The target is a HEPN domain-containing protein.

Target sequence: MASKELNAAQHAQTAQDFLTASDREFAAGDHLQGSEKLYGAATQAIIALCQQRGWRYKSHRAMQQAVTALAREYDDPFIVSGYDSAQRFHENFFHDNLEDYEIEASRPAVHQFVARLLDILDGGQSGG

Starting antibody Fv, with the heavy and light chains each numbered sequentially: VH: EVQLVQSGAEVKKPGSSVKVSCKASGGTFRDYIISWVRQAPGQGLEWMGGIIPKNGTTNYAQKFQGRVTITADESTSTAYMELSSLRSEDTAVYYCARRPPYLYIEDIPSVSWGQGTLVTVSS VL: NFMLTQPHSVSESPGKTVTISCTRSSGILLQLGLYWYQQRPGSAPTTVIYRGSFRPSGVPDRFSGSIDSSSNSASLTISGLKTEDEADYYCQSVGLYWPLGVFGGGTKLTVL

Predicted structure:
């Protein structure tokens, strides 16, 4: 039985659930699970926007292209740097290569990236 | 603990403007989102607009676009809301509120409200 | 543009449980930007729930918040009702990093 593909609203909900789960995992001292959830939150937010826009999203290249396009559309280079921070947490999940101070310094950037994309999904661009 | 202290009540004539201040005592506005909310007698809370003082980004409710101006002065930790072309239906209590953006590093993000400023518009 | 719809009033007896709904008309209700406020006459609002389900320090645990994504709505639940809970309650949907703050119309809670 083929699994049902999530829609944009479901991906946006998953992104929010992963931000919350990440906070719980880091608070419990599970830095690798926390890192996985942060990266997952970022990718879920990207997928939601791509689905809304009719963009490709099924490869890392496609997601990077989407992030670059959004940063350009909103004249907001921090969309790219926020995604770079999410990719550092993806790397940390596999390599355990971030120190505690690096984790704490970088977590806000991923939260901001996800929050910015969710605001865009919700029509936060109405002033354009 | 931060307190938001607003300027005092004002009585205004139709067609004039009012500027309400909101000062953070024991705190700062820099890394927060500051909102202005009003409540007419017997009515609900109505969001007017907000500002991010760190970079000056503003957003206004469509109803008030063109009549409201929100500013902030980081050096005095004070935000301002100016409403022009006043009408009798602008009679309300005006609140400022300070909320953190969604940031993990804030363990207990909470909203702080000012005490409210009554603005009465009458001839 | 979207609206948040709340019942105009609800009532229930002391010791019982009440639930106040907040339904978003269009777009996605963002749990992390969802706040609930209590307001007593003559006073500024105070936060009772933030980020959809969290309580600020000092708010009793009989106050709880939840989201139902299938109905695009949030709920504030107050159990063990006390007469002091009689107040107006507002939901608000805020931008996570954007200065936006749409309010629901408010619900008058009467404790009979």
């Amino acid at each position: 039985m083929a699994s049902k593909e999530l829609n944009a609203a479901q991906h946006a909900q998953t992104a929010q659930d992963f931000l919350t789960a990440s906070d719980r995992e880091f608070a419990a001292g599970d830095h690798l699970q926390g890192s996985e959830k942060l990266y997952g939150a970022a990718t879920q937010a990207i997928i939601a926007l791509c689905q809304q826009r009719g963009w490709r999203y099924k490869s890392h290249r496609a997601m990077q292209q989407a992030v670059t396009a959004l940063a350009r559309e909103y004249d907001d280079p921090f969309i790219v740097s926020g995604y770079d921070s999410a990719q550092r947490f993806h790397e940390n999940f596999f390599h355990d290569n971030l120190e505690d101070y690096e984790i704490e310094a970088s977590r806000p950037a991923v939260h901001q990236f996800v929050a910015r994309l969710l605001d865009i999904l919700d029509g936060g661009q109405s002033g354009g | 603990e931060v307190q938001l202290v607003q300027s005092g009540a004002e009585v205004k004539k139709p067609g004039s403007s009012v500027k309400v201040s909101c000062k953070a005592s024991g705190g700062t506005f820099r890394d927060y989102i500051i909102s202005w909310v009003r409540q007419a007698p017997g009515q609900g809370l109505e969001w007017m607009g907000g500002i991010i003082p760190k970079n000056g980004t503003t957003n206004y409710a469509q109803k008030f676009q063109g009549r409201v101006t929100i500013t902030a002065d980081e050096s005095t930790s004070t935000a301002y809301m100016e409403l022009s072309s006043l009408r009798s239906e602008d009679t309300a209590v005006y609140y400022c509120a300070r909320r953190p953006p969604y940031l993990y590093i804030e363990d207990i993000p909470s909203v702080s409200w000012g005490q409210g400023t009554l603005v009465t518009v009458s001839s | 543009n979207f609206m948040l719809t709340q019942p105009h009033s609800v009532s229930e007896s002391p010791g019982k449980t009440v639930t106040i709904s907040c339904t978003r008309s269009s777009g996605i209700l963002l749990q992390l930007g969802l706040y609930w406020y209590q307001q007593r006459p003559g006073s500024a609002p105070t936060t009772v729930i933030y980020r959809g389900s969290f309580r600020p320090s000092g708010v009793p645990d009989r106050f709880s918040g939840s989201i139902d994504s299938s109905s695009n709505s949030a709920s504030l639940t107050i159990s063990g009702l006390k007469t002091e809970d009689e107040a107006d309650y507002y939901c608000q949907s805020v931008g996570l990093y954007w200065p936006l703050g749409v309010f629901g119309g408010g619900t008058k809670l009467t404790v009979l």

All structures and outcomes described here are computed predictions, not measurements.

What does light L32→I, in CDR-L1, do to the starting design?

Result: Predicted binding is much weaker. The leucine rests against target Q16 and hydrogen-bonds to it through the backbone. With isoleucine, the antibody cannot be placed reliably on the target, so there are no new contacts to explain the loss.

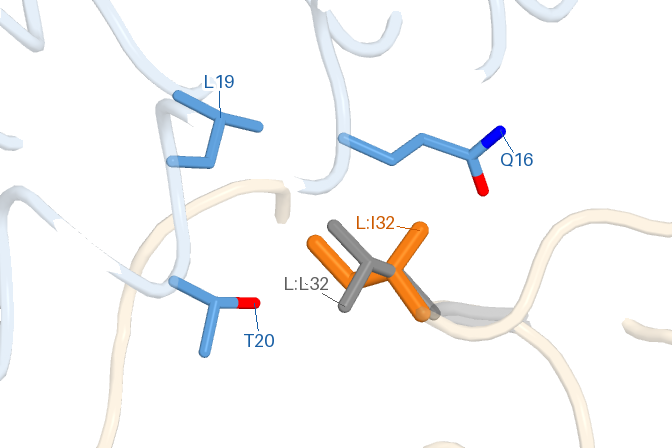
Light L32→I laid onto the earlier design's pose, with the old side chain gray, the new one orange, and target Q16, L19 and T20 blue. In every panel, a dashed line is a polar contact in that particular model; the text goes by what most predictions agree on, which may be fewer bonds.

How does the neighboring substitution, light Q31→R, fare?

Result: It comes out far ahead in the prediction and is carried forward. Glutamine offers only a backbone hydrogen bond to target Q16. Arginine keeps that bond, lies against Q16 and forms a salt bridge with target D17. Its length and positive charge probably let it use an acidic partner that glutamine leaves unengaged.

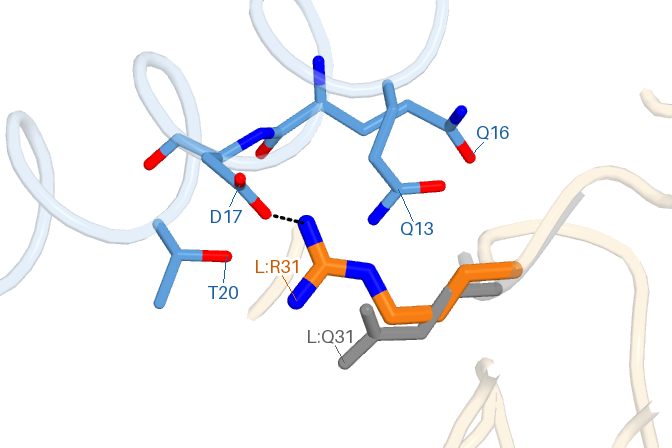
Light Q31→R with target Q13, Q16, D17 and T20.

What happens with light I28→R?

Result: This candidate falls far behind the best design so far in the prediction. Isoleucine sits against target A9 and L121, while the arginine variant yields no dependable model of the complex. A long, charged side chain is plausibly a poor match for this small nonpolar patch.

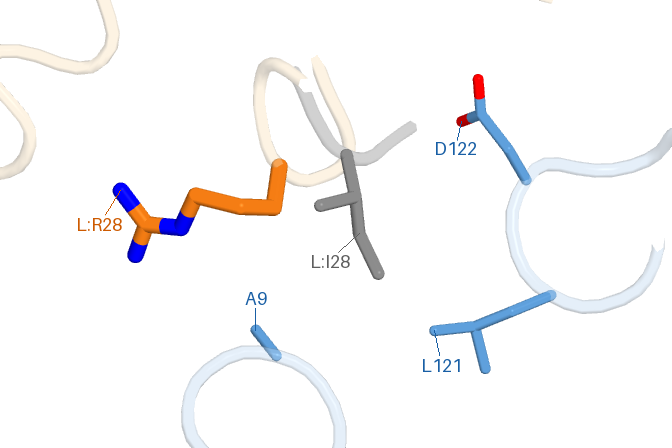
Light I28→R with target A9, L121 and D122.

What about light I28→L at the same position?

Result: Predicted binding is weaker, so isoleucine stays. Leucine still meets target A9 but loses target L121. The two side chains are alike in size and hydrophobicity, which suggests that the branching of isoleucine is what lets it span both partners.

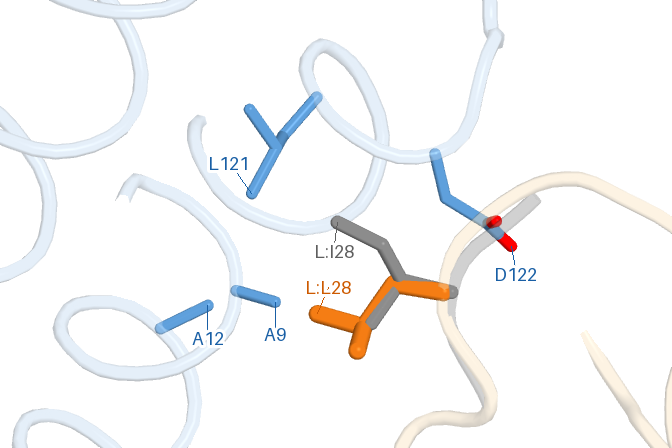
Light I28→L with target A9, A12, L121 and D122.

How does light L30→T affect the design?

Result: It is predicted to diminish binding sharply. Leucine lies among target Q16, L118 and D122, whereas threonine only grazes Q16. A new contact between light I28 and target A8 does not make up the difference. Threonine seems too short, and perhaps too polar, to fill the space between these target residues.

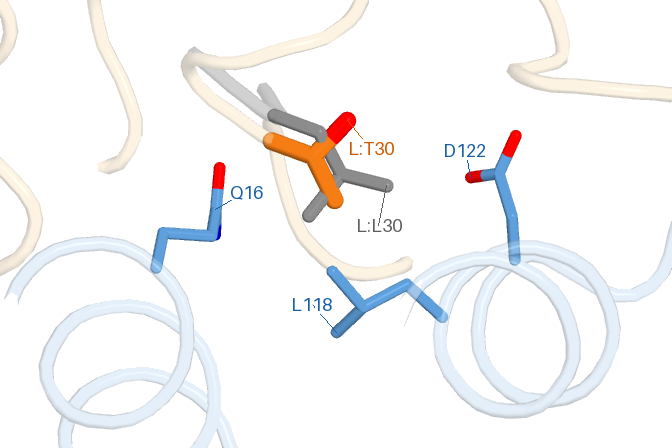
Light L30→T with target Q16, L118 and D122.

What is the effect of light L32→S?

Result: The substitution is predicted to be very harmful. Leucine's packing and backbone bond at target Q16 give way to a complex too uncertain to interpret. Since small, polar serine and hydrophobic isoleucine both do poorly here, the position probably depends on leucine's particular shape.

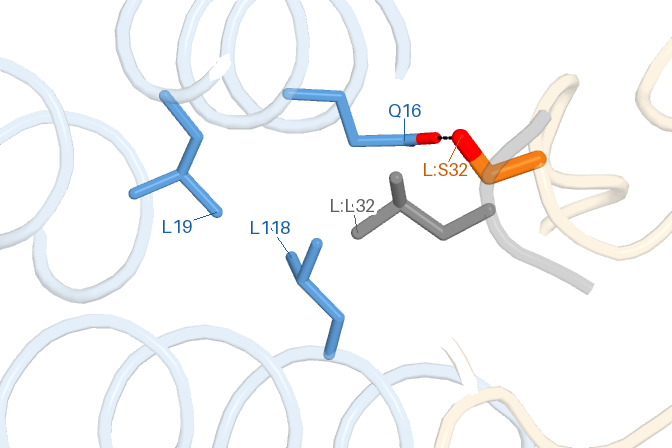
Light L32→S with target Q16, L19 and L118.

In CDR-H3, what does heavy P101→L do?

Result: Predicted binding is much stronger, and the substitution joins light R31 in the best design so far. Proline has no consistent contact with the target, and leucine merely brushes target Q112, so direct contact explains little.

The larger changes are nearby. Heavy Y102 leaves target L19 and H111, giving up its hydrogen bond to H111, and settles against target P108 and Q112. Heavy Y104 gains contact with target D23. Proline restricts the backbone, so replacing it may let the loop sit in a more favorable arrangement.

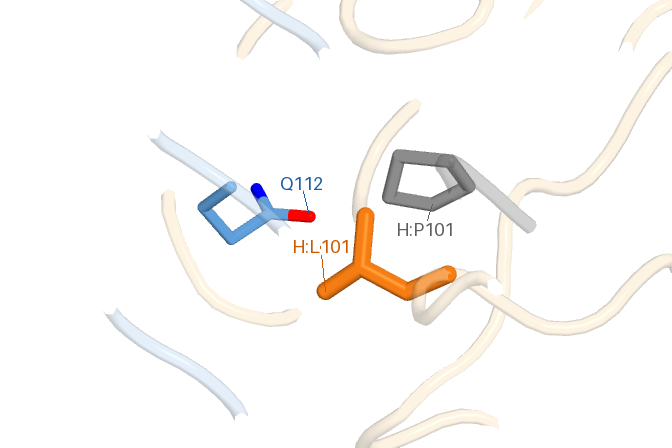
Heavy P101→L with target Q112.

How does a candidate with heavy L103→S compare?

Result: Predicted binding is about the same, and leucine is retained. In the best design so far it rests on target L19 and A115, while serine only skims target D23 and H111. Heavy Y104 and I105 lose their respective packing and backbone bond to D23, and light W98 trades target R116 for G127. The contacts do not explain why these losses cost so little.

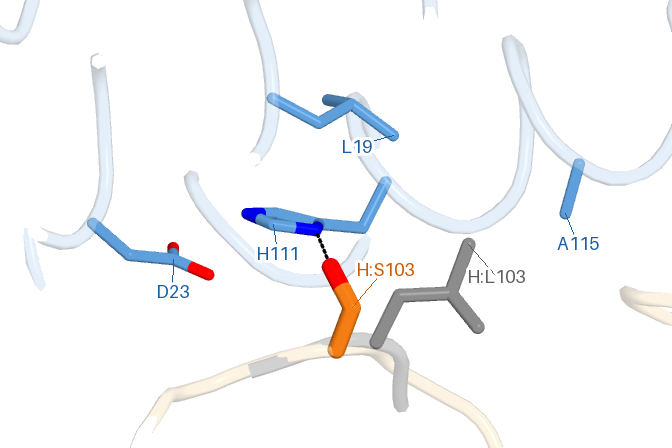
Heavy L103→S with target L19, D23, H111 and A115.

What follows from heavy E106→Y?

Result: It is predicted to boost binding and is carried forward. Glutamate touches target D23 and A27 and forms a salt bridge with target R107, but it also holds a negative charge close to that of D23. Tyrosine preserves the backbone hydrogen bond to D23 and lies against target D23 and R24. Heavy L103 gains a backbone bond to target H111, while heavy I105 loses its packing against D23. Relief of charge repulsion, together with the ring's broad surface, probably outweighs the lost salt bridge.

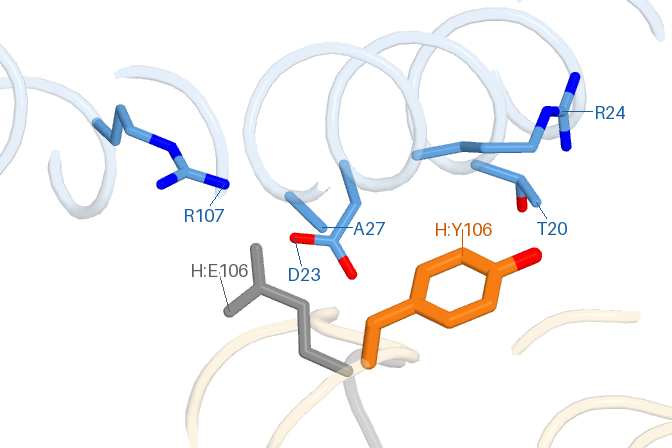
Heavy E106→Y with target T20, D23, R24, A27 and R107.

In CDR-L3, how does light L96→I turn out?

Result: It comes out far behind in the prediction. Both residues contact target A115 and L118 and make a backbone hydrogen bond to target D119, so the local contacts give no reason for the drop. Across the interface, heavy L103 loses target L19 and its backbone bond to target H111, and heavy Y104 exchanges target D23 for P108. The altered branching may shift how the whole antibody sits.

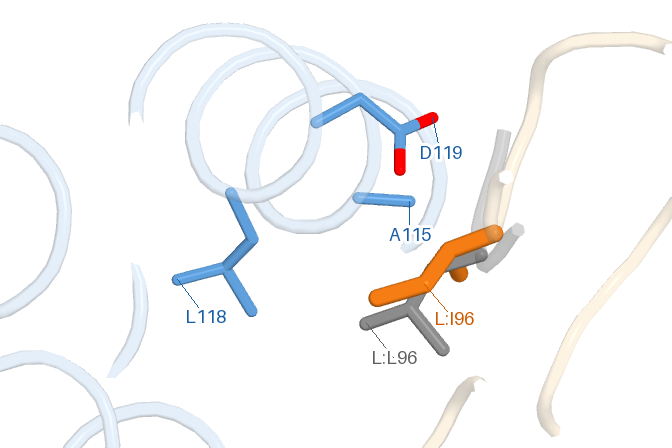
Light L96→I with target A115, L118 and D119.

What does light Y97→I change?

Result: Predicted binding is weaker. Tyrosine spreads across target Q112, A115, R116 and D119. Isoleucine retains the backbone bond to D119 but covers only A115 and R116, so the reach of the ring appears useful. Light L96 picks up packing against D119, but heavy Y102 loses target P108, and heavy L103 loses target L19 and its bond to target H111.

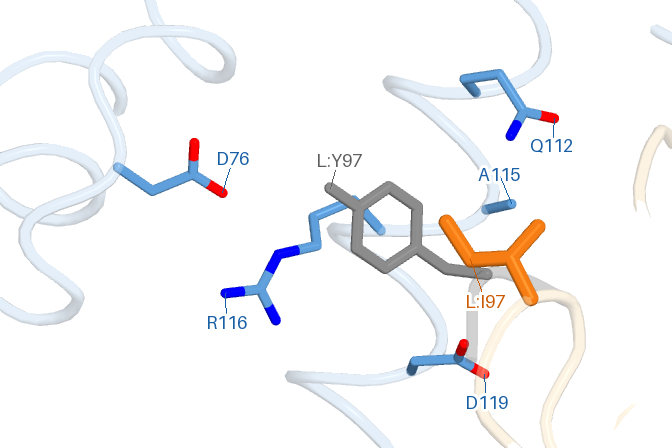
Light Y97→I with target D76, Q112, A115, R116 and D119.

Where does heavy Y102→A leave the design?

Result: It leaves it far behind the best design so far in the prediction. The tyrosine ring lies on target P108 and Q112, while alanine scarcely reaches Q112. Heavy Y104 trades target D23 for P108, heavy Y106 loses target R24, and light L32 loses target L19. The ring likely provides contact surface of its own and also helps hold other residues in place.

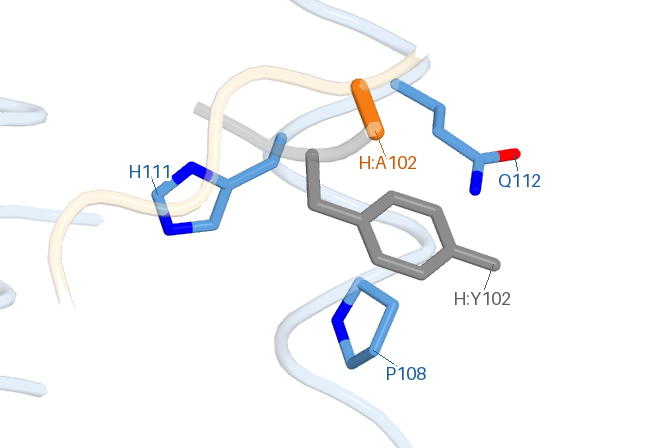
Heavy Y102→A with target P108, H111 and Q112.

How does the design respond to light R31→F?

Result: The substitution is predicted to diminish binding greatly. Phenylalanine keeps the backbone bond to target Q16 and lies against target Q13, Q16 and D17. However, it lacks arginine's salt bridge to D17 and its hydrogen bonds to target T20 and the Q16 backbone. Heavy Y102 and L103 also lose contacts, while heavy Y104 and light L30 gain some. With glutamine also well behind arginine, the position appears to need charge and polar reach more than bulk.

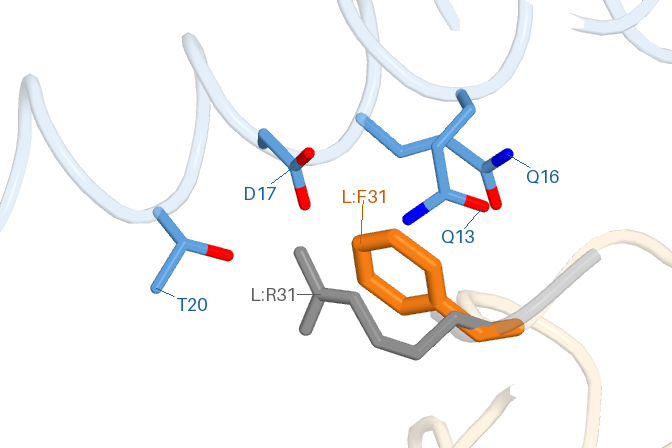
Light R31→F with target Q13, Q16, D17 and T20.

What comes of heavy Y106→P?

Result: It is predicted to be harmful, and tyrosine stays. The packing against target D23 and R24 and the backbone bond to D23 disappear, leaving proline with no lasting contact. Heavy Y104 gains hydrogen bonds to target E104 and R107, but heavy Y102 and L103 lose contacts. Unlike glutamate and tyrosine, proline has no backbone NH to donate, which may be why this part of the loop releases D23.

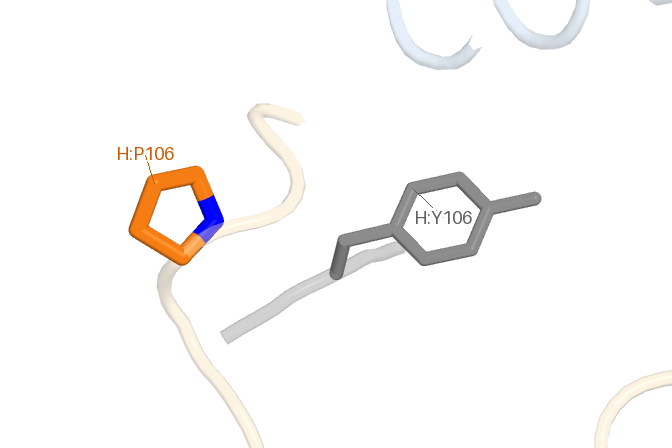
Heavy Y106→P, with the old binder laid onto the new pose.

The best design overall combines light Q31→R, heavy P101→L and heavy E106→Y. Its interface is modelled with confidence, and its predicted binding is much stronger than that of the start.

Final sequence: VH: EVQLVQSGAEVKKPGSSVKVSCKASGGTFRDYIISWVRQAPGQGLEWMGGIIPKNGTTNYAQKFQGRVTITADESTSTAYMELSSLRSEDTAVYYCARRPLYLYIYDIPSVSWGQGTLVTVSS VL: NFMLTQPHSVSESPGKTVTISCTRSSGILLRLGLYWYQQRPGSAPTTVIYRGSFRPSGVPDRFSGSIDSSSNSASLTISGLKTEDEADYYCQSVGLYWPLGVFGGGTKLTVL

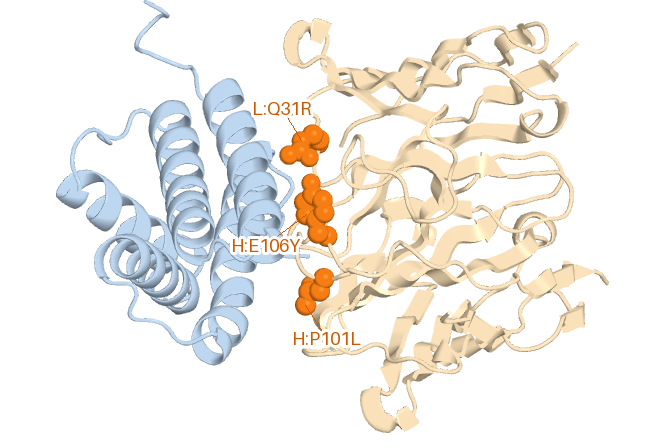
The whole final complex, with the target pale blue, the binder pale orange, and the side chains that differ from the start as orange spheres.

What does this target want from a binder?

On the light chain, the predictions favor closely fitted hydrophobic side chains: I28 against target A9 and L121, L30 against target Q16 and L118, L32 against target Q16 and L19, and L96 against target A115 and L118. Beside these, they favor arginine at light 31 to engage target D17 and T20, and tyrosine at light 97 to cover the target helix from Q112 to D119. Backbone hydrogen bonds to target Q16, D23 and D119 tie down the loops in the model.

On the heavy chain, they favor leucine over proline at 101, a tyrosine ring at 102 against target P108 and Q112, and an uncharged tyrosine at 106 that keeps its backbone bond to target D23. Heavy 103 is more forgiving, accepting either leucine or serine.

The predictions argue against arginine at light 28, small side chains at light 30, light 32 or heavy 102, and a negative charge or proline at heavy 106. They also warn against treating leucine and isoleucine as interchangeable, since that exchange weakens predicted binding at light 28, 32 and 96.